# Fitting an antibody to the polymerase subunit RPABC3

RPABC3 is a small subunit shared by RNA polymerases I, II and III, and our version comes from a basidiomycete fungus. The site spans strands and neighbouring loops, mixing hydrophobic and charged side chains.

Target sequence: MAAAGILFDDLFTIRELDKGGPKFDRVSRLEAHSDNHDMNVTLDFHNELFPIQDKEKFSLALASDLNVDPTGQKDALDLSRLPSGTLADEWEYVMYGKVYKFDEGTQEKVKVYISFGGLLMCLEGNYRHISQITVGSEIYSLMRKS

The binder is an antibody Fv with a heavy chain (HC) and a light chain (LC).

Starting design: VH: QVQLQQSDAELVKPGASVKISCKASGYEVTIVPMHWVKQKPEQGLEWIGYIRLLLGRTKYNEKFKGKATLTADKSSSTAYMQLNSLTSEDSAVYFCKMGFYTYWGQGTTLTVSS VL: DIVMTQSQKFMSTSLGNRVSVTCKASQNIGNHLAWFQQKPGQSPKTLIYSASFRFSGVPDRFTGSGSGTDFTLTINNVQSEDLAEYFCQQDLSLPLTFGGGTKLEIK

The predicted pose of the binder on its target:
């Protein structure tokens, strides 16, 4: 792969925030649905570092590596390929984690589970949009409000 | 909650350099960028730049390139700003802040005097 | 660079009144605007993000409105602790830029 290492990207609209009320201080759980790939995401996040409300939109990208060699020939993360919103040169919120489960059902919908140091993500949808994500791999989540 | 503790006030002579620190506690400092802001009396606020501690990535306001150098020590959750070739125009309060609009440090007063 | 302008440098009011602080951007910034409060001798504190959403712990008497180029911070039922300077900041593009500030005095 000579490409940047983006494994998934879409624009999500929050459907519910802290369903059933908050469980922990400073951590919220969002449930959101995407505009382009018909994906569902459930995500734990630091609510003071990423303040966001019900029905707001955010861009989500999953990347296998963040290339920090701007002068080398190594793959660089290409932020210009991400969904709508501003093309600022900075992501607001970045977490590092590992894929720990991939639930392949008999339907077209599958689930991938990622832990960011105990903050959990479940991304659900058509396999074709998340097929590059493999169990045990290191992954970055990149989020930006729209 | 999140606390950003900055180093103490500095009194320095023109031409010197100074290094201001900002230690974060309470949350993972790799998640959002650490920004630096200059406030002069009666002149408002200027954005200097940021550092993302995760990979050491920096961005600078063009006005501060060559004046400021941003570094970090991820293991101690500490960001640093070095100011070089100090003049009286560098006398100000300098703040670190986490993310675009989340938490501010208490400020570090720099006085450059002959 | 996006220039943020707060045309009123000083405002004076009485307890219990409503005041509005305005901020203009030199170009369309959508809702990419935050409001900060800085009390004398203190560091800034975030009040509003994304033009209209209150940050955690901010009283509901503070409201933000506007989009595009014209933005307003409204303080209802002004309290004595609201004595402060208020700044807007755009976060659409780098360099991040701030308004010049509006000092609120209470008679």
């Amino acid at each position: 792969m000579a490409a940047a290492g983006i494994l998934f990207d879409d624009l999500f609209t929050i459907r519910e925030l802290d369903k059933g009320g908050p469980k922990f201080d400073r951590v919220s759980r969002l449930e959101a649905h995407s505009d382009n790939h018909d994906m569902n995401v459930t995500l734990d996040f630091h609510n003071e570092l990423f303040p966001i409300q019900d029905k707001e939109k955010f861009s989500l990208a999953l990347a296998s590596d963040l290339n920090v060699d701007p002068t080398g020939q190594k793959d660089a993360l290409d932020l210009s390929r991400l969904p709508s919103g501003t093309l600022a040169d900075e992501w607001e919120y970045v977490m590092y984690g590992k894929v720990y489960k991939f639930d392949e059902g008999t339907q077209e919908k599958v689930k991938v589970y990622i832990s960011f140091g105990g903050l959990l993500m479940c991304l659900e949808g058509n396999y074709r949009h998340i097929s590059q994500i493999t169990v045990g791999s290191e992954i970055y989540s990149l989020m930006r409000k729209s | 909650q999140v606390q950003l503790q900055q180093s103490d006030a500095e009194l320095v002579k023109p031409g010197a350099s100074v290094k201001i620190s900002c230690k974060a506690s309470g949350y993972e400092v790799t998640i959002v960028p650490m920004h630096w802001v200059k406030q002069k009396p009666e002149q408002g606020l200027e954005w200097i730049g940021y550092i993302r501690l995760l990979l050491g990535r920096t961005k600078y306001n063009e006005k501060f390139k060559g004046k400021a150098t941003l570094t970090a020590d991820k293991s101690s959750s500490t960001a640093y700003m070095q100011l070089n070739s100090l003049t009286s125009e560098d006398s100000a309060v300098y703040f670190c802040k986490m993310g675009f609009y989340t938490y501010w440090g208490q400020g570090t007063t720099l006085t450059v005097s002959s | 660079d996006i220039v943020m302008t707060q045309s009123q440098k000083f405002m004076s009011t009485s307890l219990g009144n409503r005041v509005s602080v305005t901020c203009k951007a030199s170009q369309n910034i959508g809702n990419h605007l935050a409001w900060f409060q800085q009390k004398p001798g203190q560091s800034p504190k975030t009040l509003i993000y994304s033009a209209s959403f209150r940050f955690s712990g901010v009283p509901d008497r503070f409201t933000g409105s506007g989009s595009g180029t014209d933005f307003t911070l409204t303080i209802n039922n002004v309290q004595s602790e609201d004595l402060a300077e208020y700044f807007c900041q755009q976060d659409l593009s780098l360099p991040l830029t701030f308004g010049g500030g509006t000092k609120l005095e209470i008679k």

Binder residues carry HC or LC, and all others are the target's. Numbering runs sequentially along each chain, not by an antibody scheme. Each trial modifies the baseline, the best design so far. All structures and outcomes here are computed, not measured.

## The first two heavy-chain loops

Trial 1 changes HC P to K at position 33, where the proline rests against E90. The model suggests that this leaves affinity lower than before. The lysine only grazes E90, W91 and E92, forming no salt bridge, and HC I31 loses touch with H46, L49 and Y93. Proline may help hold this loop in shape.

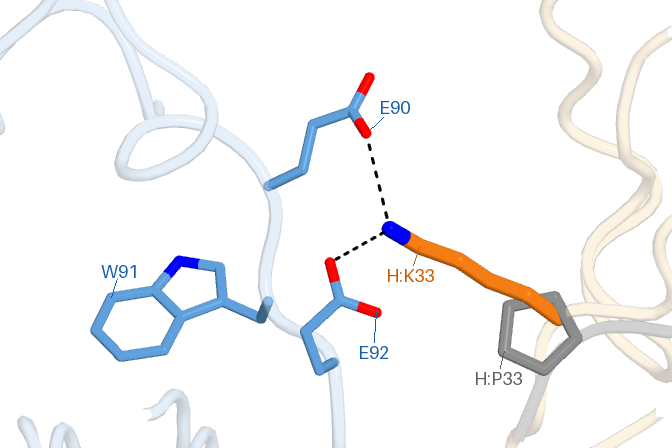
HC P to K at position 33 beside E90, W91 and E92, with the old side chain gray, the new one orange and target residues blue. Dashes in these pictures mark polar contacts in a single prediction; the text goes by what most predictions agree on, which may be fewer bonds.

Trial 2 pairs HC Y to K at position 27 with LC L to G at position 92. The tyrosine lies against R26, H46 and L49, while the leucine just brushes A88. When you put both into the binder, predicted affinity falls sharply. The model cannot place this variant reliably. Losing the broad aromatic contact is a plausible cause, but the substitutions are not tested separately.

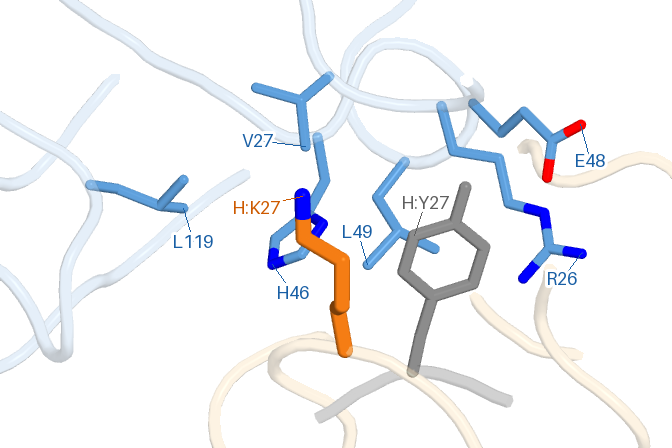
HC Y to K at position 27, laid onto the earlier pose near R26, H46 and L49.

Trial 3 makes HC V to H at position 32 and HC L to V at position 55. The original valine touches L49 and Y93, and the leucine touches L66. This binder should bind far less avidly than the baseline, according to the model. No dependable pose emerges. Histidine may crowd a hydrophobic spot, or the shorter valine may fall short of L66.

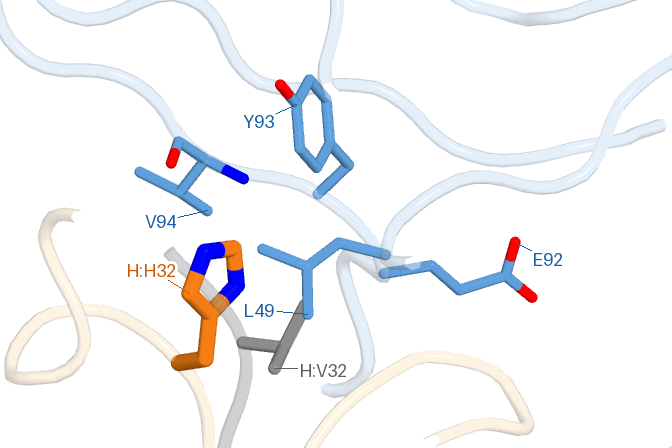
HC V to H at position 32, near L49 and Y93.

Trial 4 combines HC R to K at position 52 with HC L to M at position 54. The arginine forms a salt bridge with E90 and a hydrogen bond to the W91 backbone, and the leucine sits against Y140. In the model, the variant looks like a much worse binder than the baseline. Its placement is uncertain, so contacts cannot tell us which substitution matters.

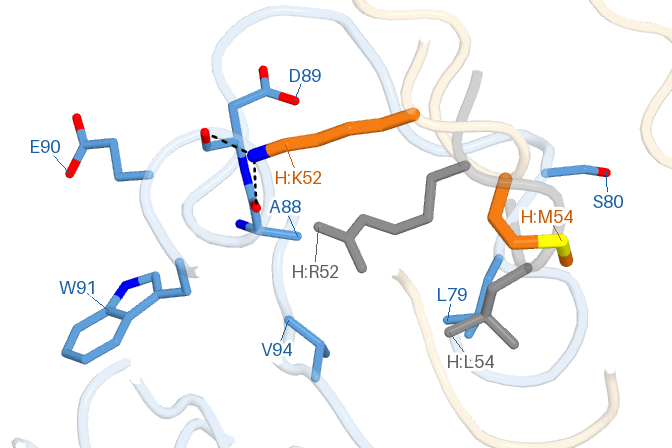
HC R to K at position 52 and L to M at position 54, with target residues including E90, W91 and V94.

## Around the target loop from L87 to W91

Trial 5 changes LC S to R at position 93, where the serine has no lasting target contact. Given this substitution, the model would expect improved binding, and it becomes the baseline. The arginine only skims L87, but LC D91 gains a salt bridge and a backbone hydrogen bond with R144, which HC F100 now touches too. The benefit may be indirect, coming from how the loop settles.

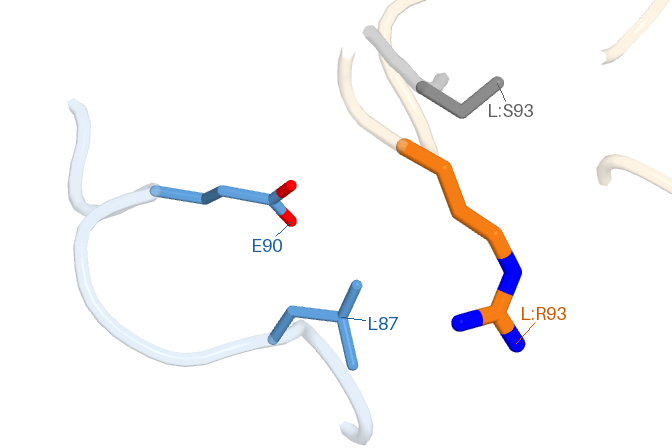
LC S to R at position 93, near L87 and E90.

Trial 6 makes HC R to K at position 52 alone. In this baseline, the arginine hydrogen-bonds to the W91 backbone. The model suggests that lysine leaves affinity far lower than before, with no trustworthy pose. Since the charge is unchanged, arginine's reach and flat, hydrogen-bonding tip probably matter. This substitution could also account for trial 4.

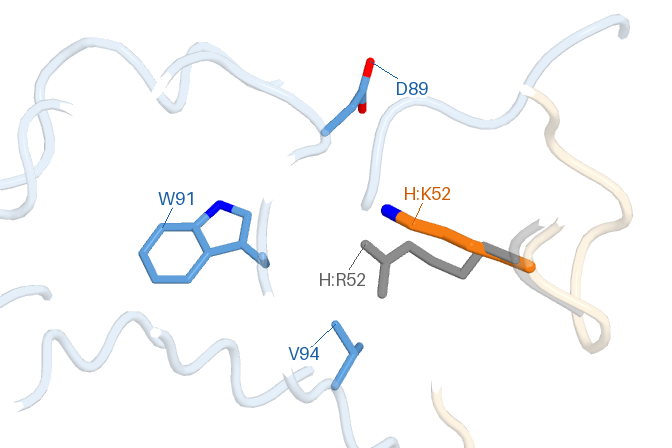
HC R to K at position 52, laid onto the earlier pose near D89, W91 and V94.

## The patch around Y93 and the loop at L66

Trial 7 makes HC I to L at position 31 and HC R to Y at position 57. The isoleucine nestles among H46, L49, Y93 and M95, with a backbone-to-backbone hydrogen bond to V94. The arginine bonds to the L66 backbone. When you put both substitutions into the binder, predicted affinity rises, and both carry forward. Leucine keeps the same partners, while tyrosine only brushes A76. The contacts do not explain the gain, and neither substitution can claim it alone.

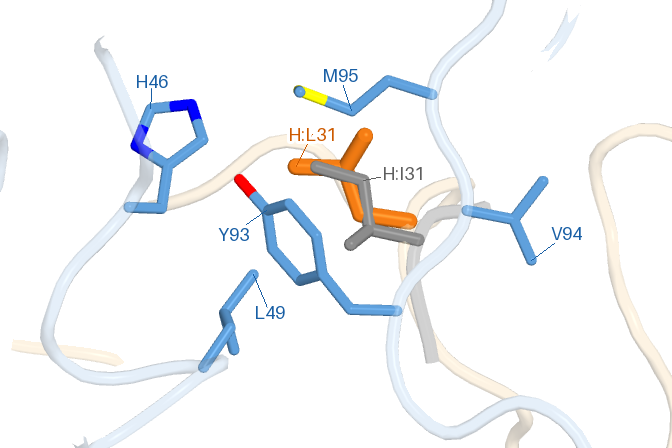
HC I to L at position 31, among H46, L49, Y93, V94 and M95.

Trial 8 changes HC L to K at position 31, in that same cluster. The binder with lysine is predicted to bind far less avidly than the baseline. The model finds no convincing placement, probably because burying a charge in this largely hydrophobic patch is costly.

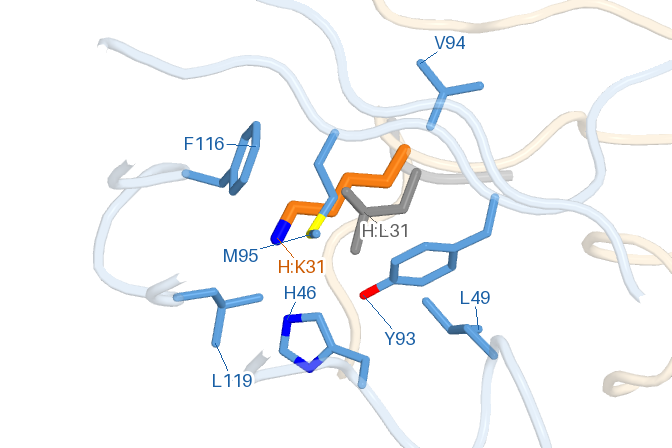
HC L to K at position 31, laid onto the earlier pose near H46, L49, Y93 and M95.

## The third heavy-chain loop

Trial 9 changes HC F to V at position 100, where the ring lies against E90 and E92. The modelled variant looks like a far worse binder than the baseline. Valine makes no stable target contact, HC Y101 loses its hydrogen bond to K145, and HC Y27 parts from E48 and L49. The large ring seems to fill space and support contacts beyond its own.

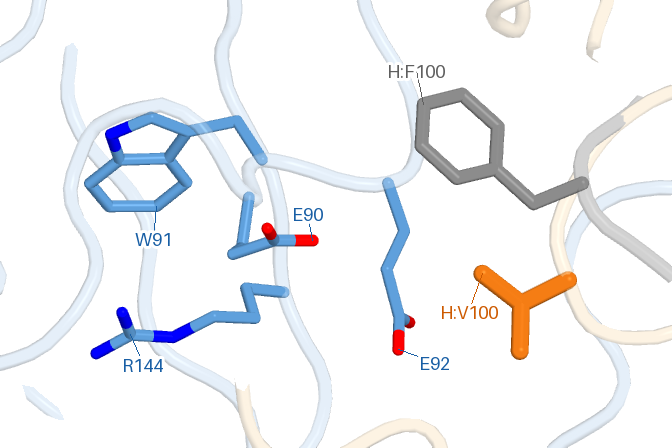
HC F to V at position 100, near E90, E92 and R144.

Trial 10 changes HC T to L at position 102, where the threonine touches P51. Given leucine, the model would expect stronger binding, so this is the new baseline. Leucine reaches both L49 and P51, and a larger nonpolar side chain likely suits that pair. Elsewhere, HC Y57 gains a hydrogen bond to D75 and contact with L77, and HC F100 meets R144 again, though HC Y101 and LC F55 leave P51.

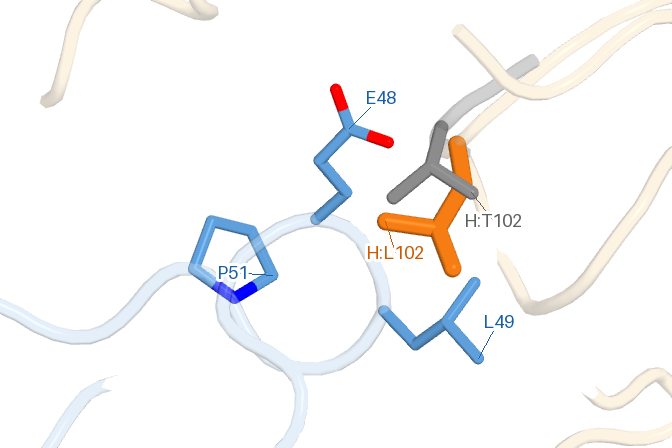
HC T to L at position 102, beside E48, L49 and P51.

## The Y93 patch and the light-chain loops

Trial 11 pairs HC V to G at position 32 with LC S to G at position 50. The valine rests on Y93, and the serine lightly touches E56 and K145. The model suggests that the pair leaves affinity lower than before. Neither glycine holds a target contact, and HC L31 loses Y93, M95 and its backbone bond to V94. The valine may brace its neighbour, though the LC substitution could contribute.

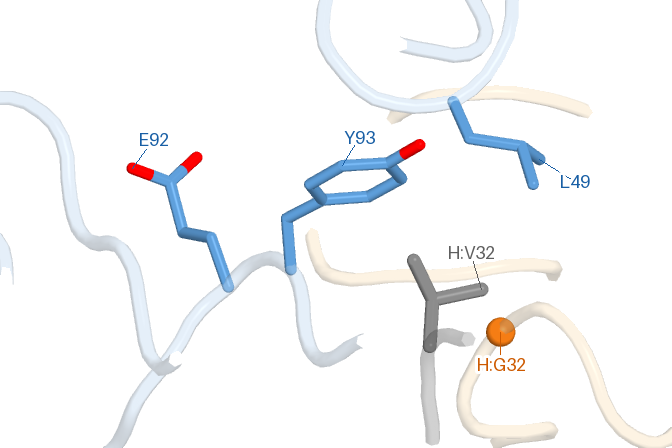
HC V to G at position 32, near L49, E92 and Y93.

Trial 12 makes HC L to W at position 31 and LC R to L at position 93. The leucine occupies the Y93 patch, and the arginine now hydrogen-bonds to the L87 backbone. When you put these into the binder, computed affinity falls. Tryptophan keeps the old contacts, but LC L93 makes no steady ones, and LC L92 loses A88 and its backbone bond to D89. That points toward the lost arginine, without clearing tryptophan.

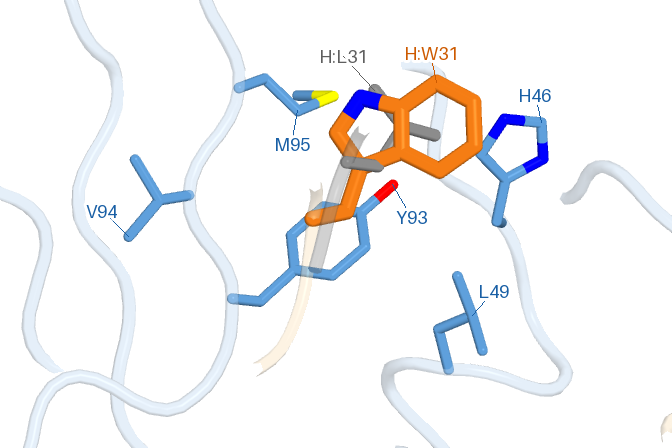
HC L to W at position 31, among H46, L49, Y93, V94 and M95.

Trial 13 combines LC N to K at position 31 with LC H to R at position 32. The asparagine grazes S146, while the histidine touches S146 and hydrogen-bonds to R144. This binder is expected to bind less avidly than the baseline. The lysine finds no regular partner. The arginine gains a salt bridge with E92 and a bond to the K145 backbone, but sits against the like-charged R144. HC Y50 and HC R52 also lose their polar links to E90. Repulsion and that rearrangement may outweigh the new bonds.

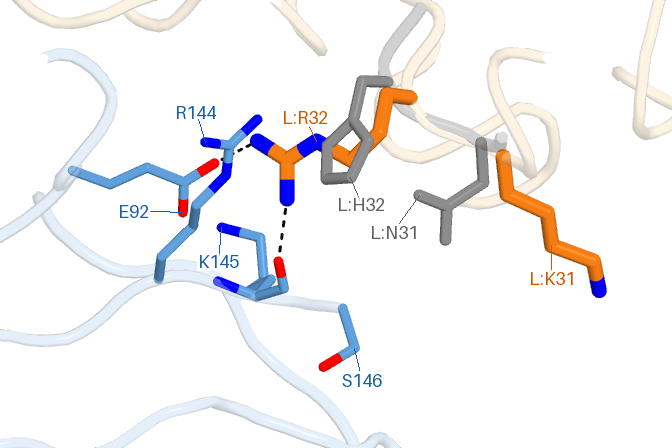
LC N to K at position 31 and H to R at position 32, near E92, R144, K145 and S146.

Trial 14 changes LC R to W at position 93, where the arginine bonds to the L87 backbone. The predicted complex looks weaker than the baseline's. Tryptophan leans on A88 without making that bond, and HC R52 loses its salt bridge to E90. With serine and leucine also appearing in weaker designs, a long hydrogen-bond donor seems to suit this position better than bulk alone.

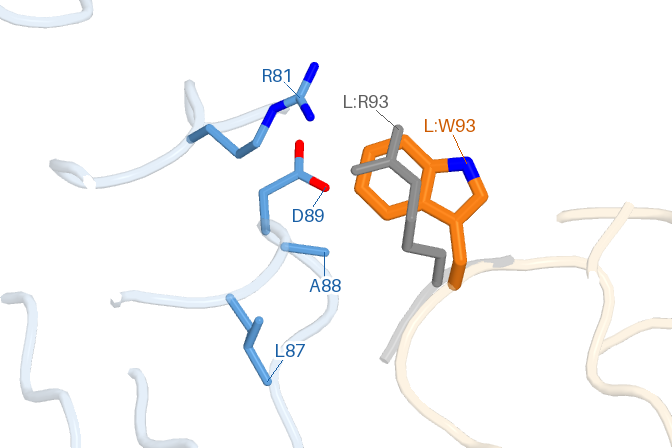
LC R to W at position 93, near L87, A88 and D89.

## What this target wants

The best design is the one from trial 10, predicted to bind far better than the start, with a confidently modelled interface. It carries LC R93, HC L31, HC Y57 and HC L102.

Final design: VH: QVQLQQSDAELVKPGASVKISCKASGYEVTLVPMHWVKQKPEQGLEWIGYIRLLLGYTKYNEKFKGKATLTADKSSSTAYMQLNSLTSEDSAVYFCKMGFYLYWGQGTTLTVSS VL: DIVMTQSQKFMSTSLGNRVSVTCKASQNIGNHLAWFQQKPGQSPKTLIYSASFRFSGVPDRFTGSGSGTDFTLTINNVQSEDLAEYFCQQDLRLPLTFGGGTKLEIK

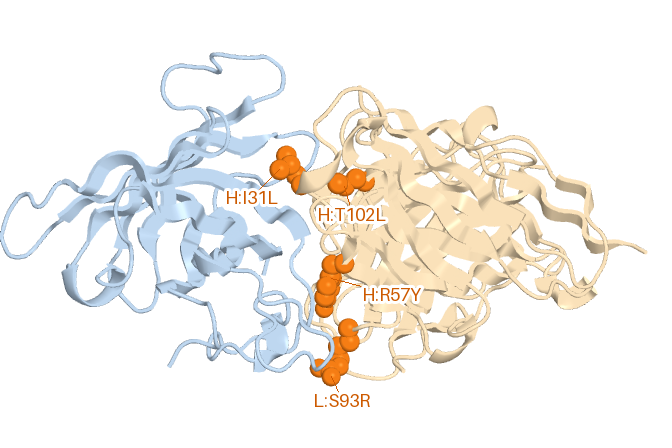
The whole final complex, with the target pale blue, the binder pale orange and side chains that differ from the start as orange spheres.

The predictions favor medium-sized aliphatic side chains on the hydrophobic surface: leucine at HC 31 against H46, L49, Y93 and M95, and leucine at HC 102 over L49 and P51. They favor keeping proline at HC 33 and the aromatic ring at HC 100. HC Y27, HC V32 and HC Y57 look worth keeping too, though each is changed only alongside another substitution.

On the polar side, they favor arginine at HC 52 for E90 and the W91 backbone, and at LC 93 for the L87 backbone. In the best design, LC D91 and LC H32 engage R144.

The predictions argue against burying lysine at HC 31, shrinking HC 100 or treating lysine as a stand-in for HC R52. More tentatively, they discourage glycine or histidine at HC 32 and extra positive charge beside R144.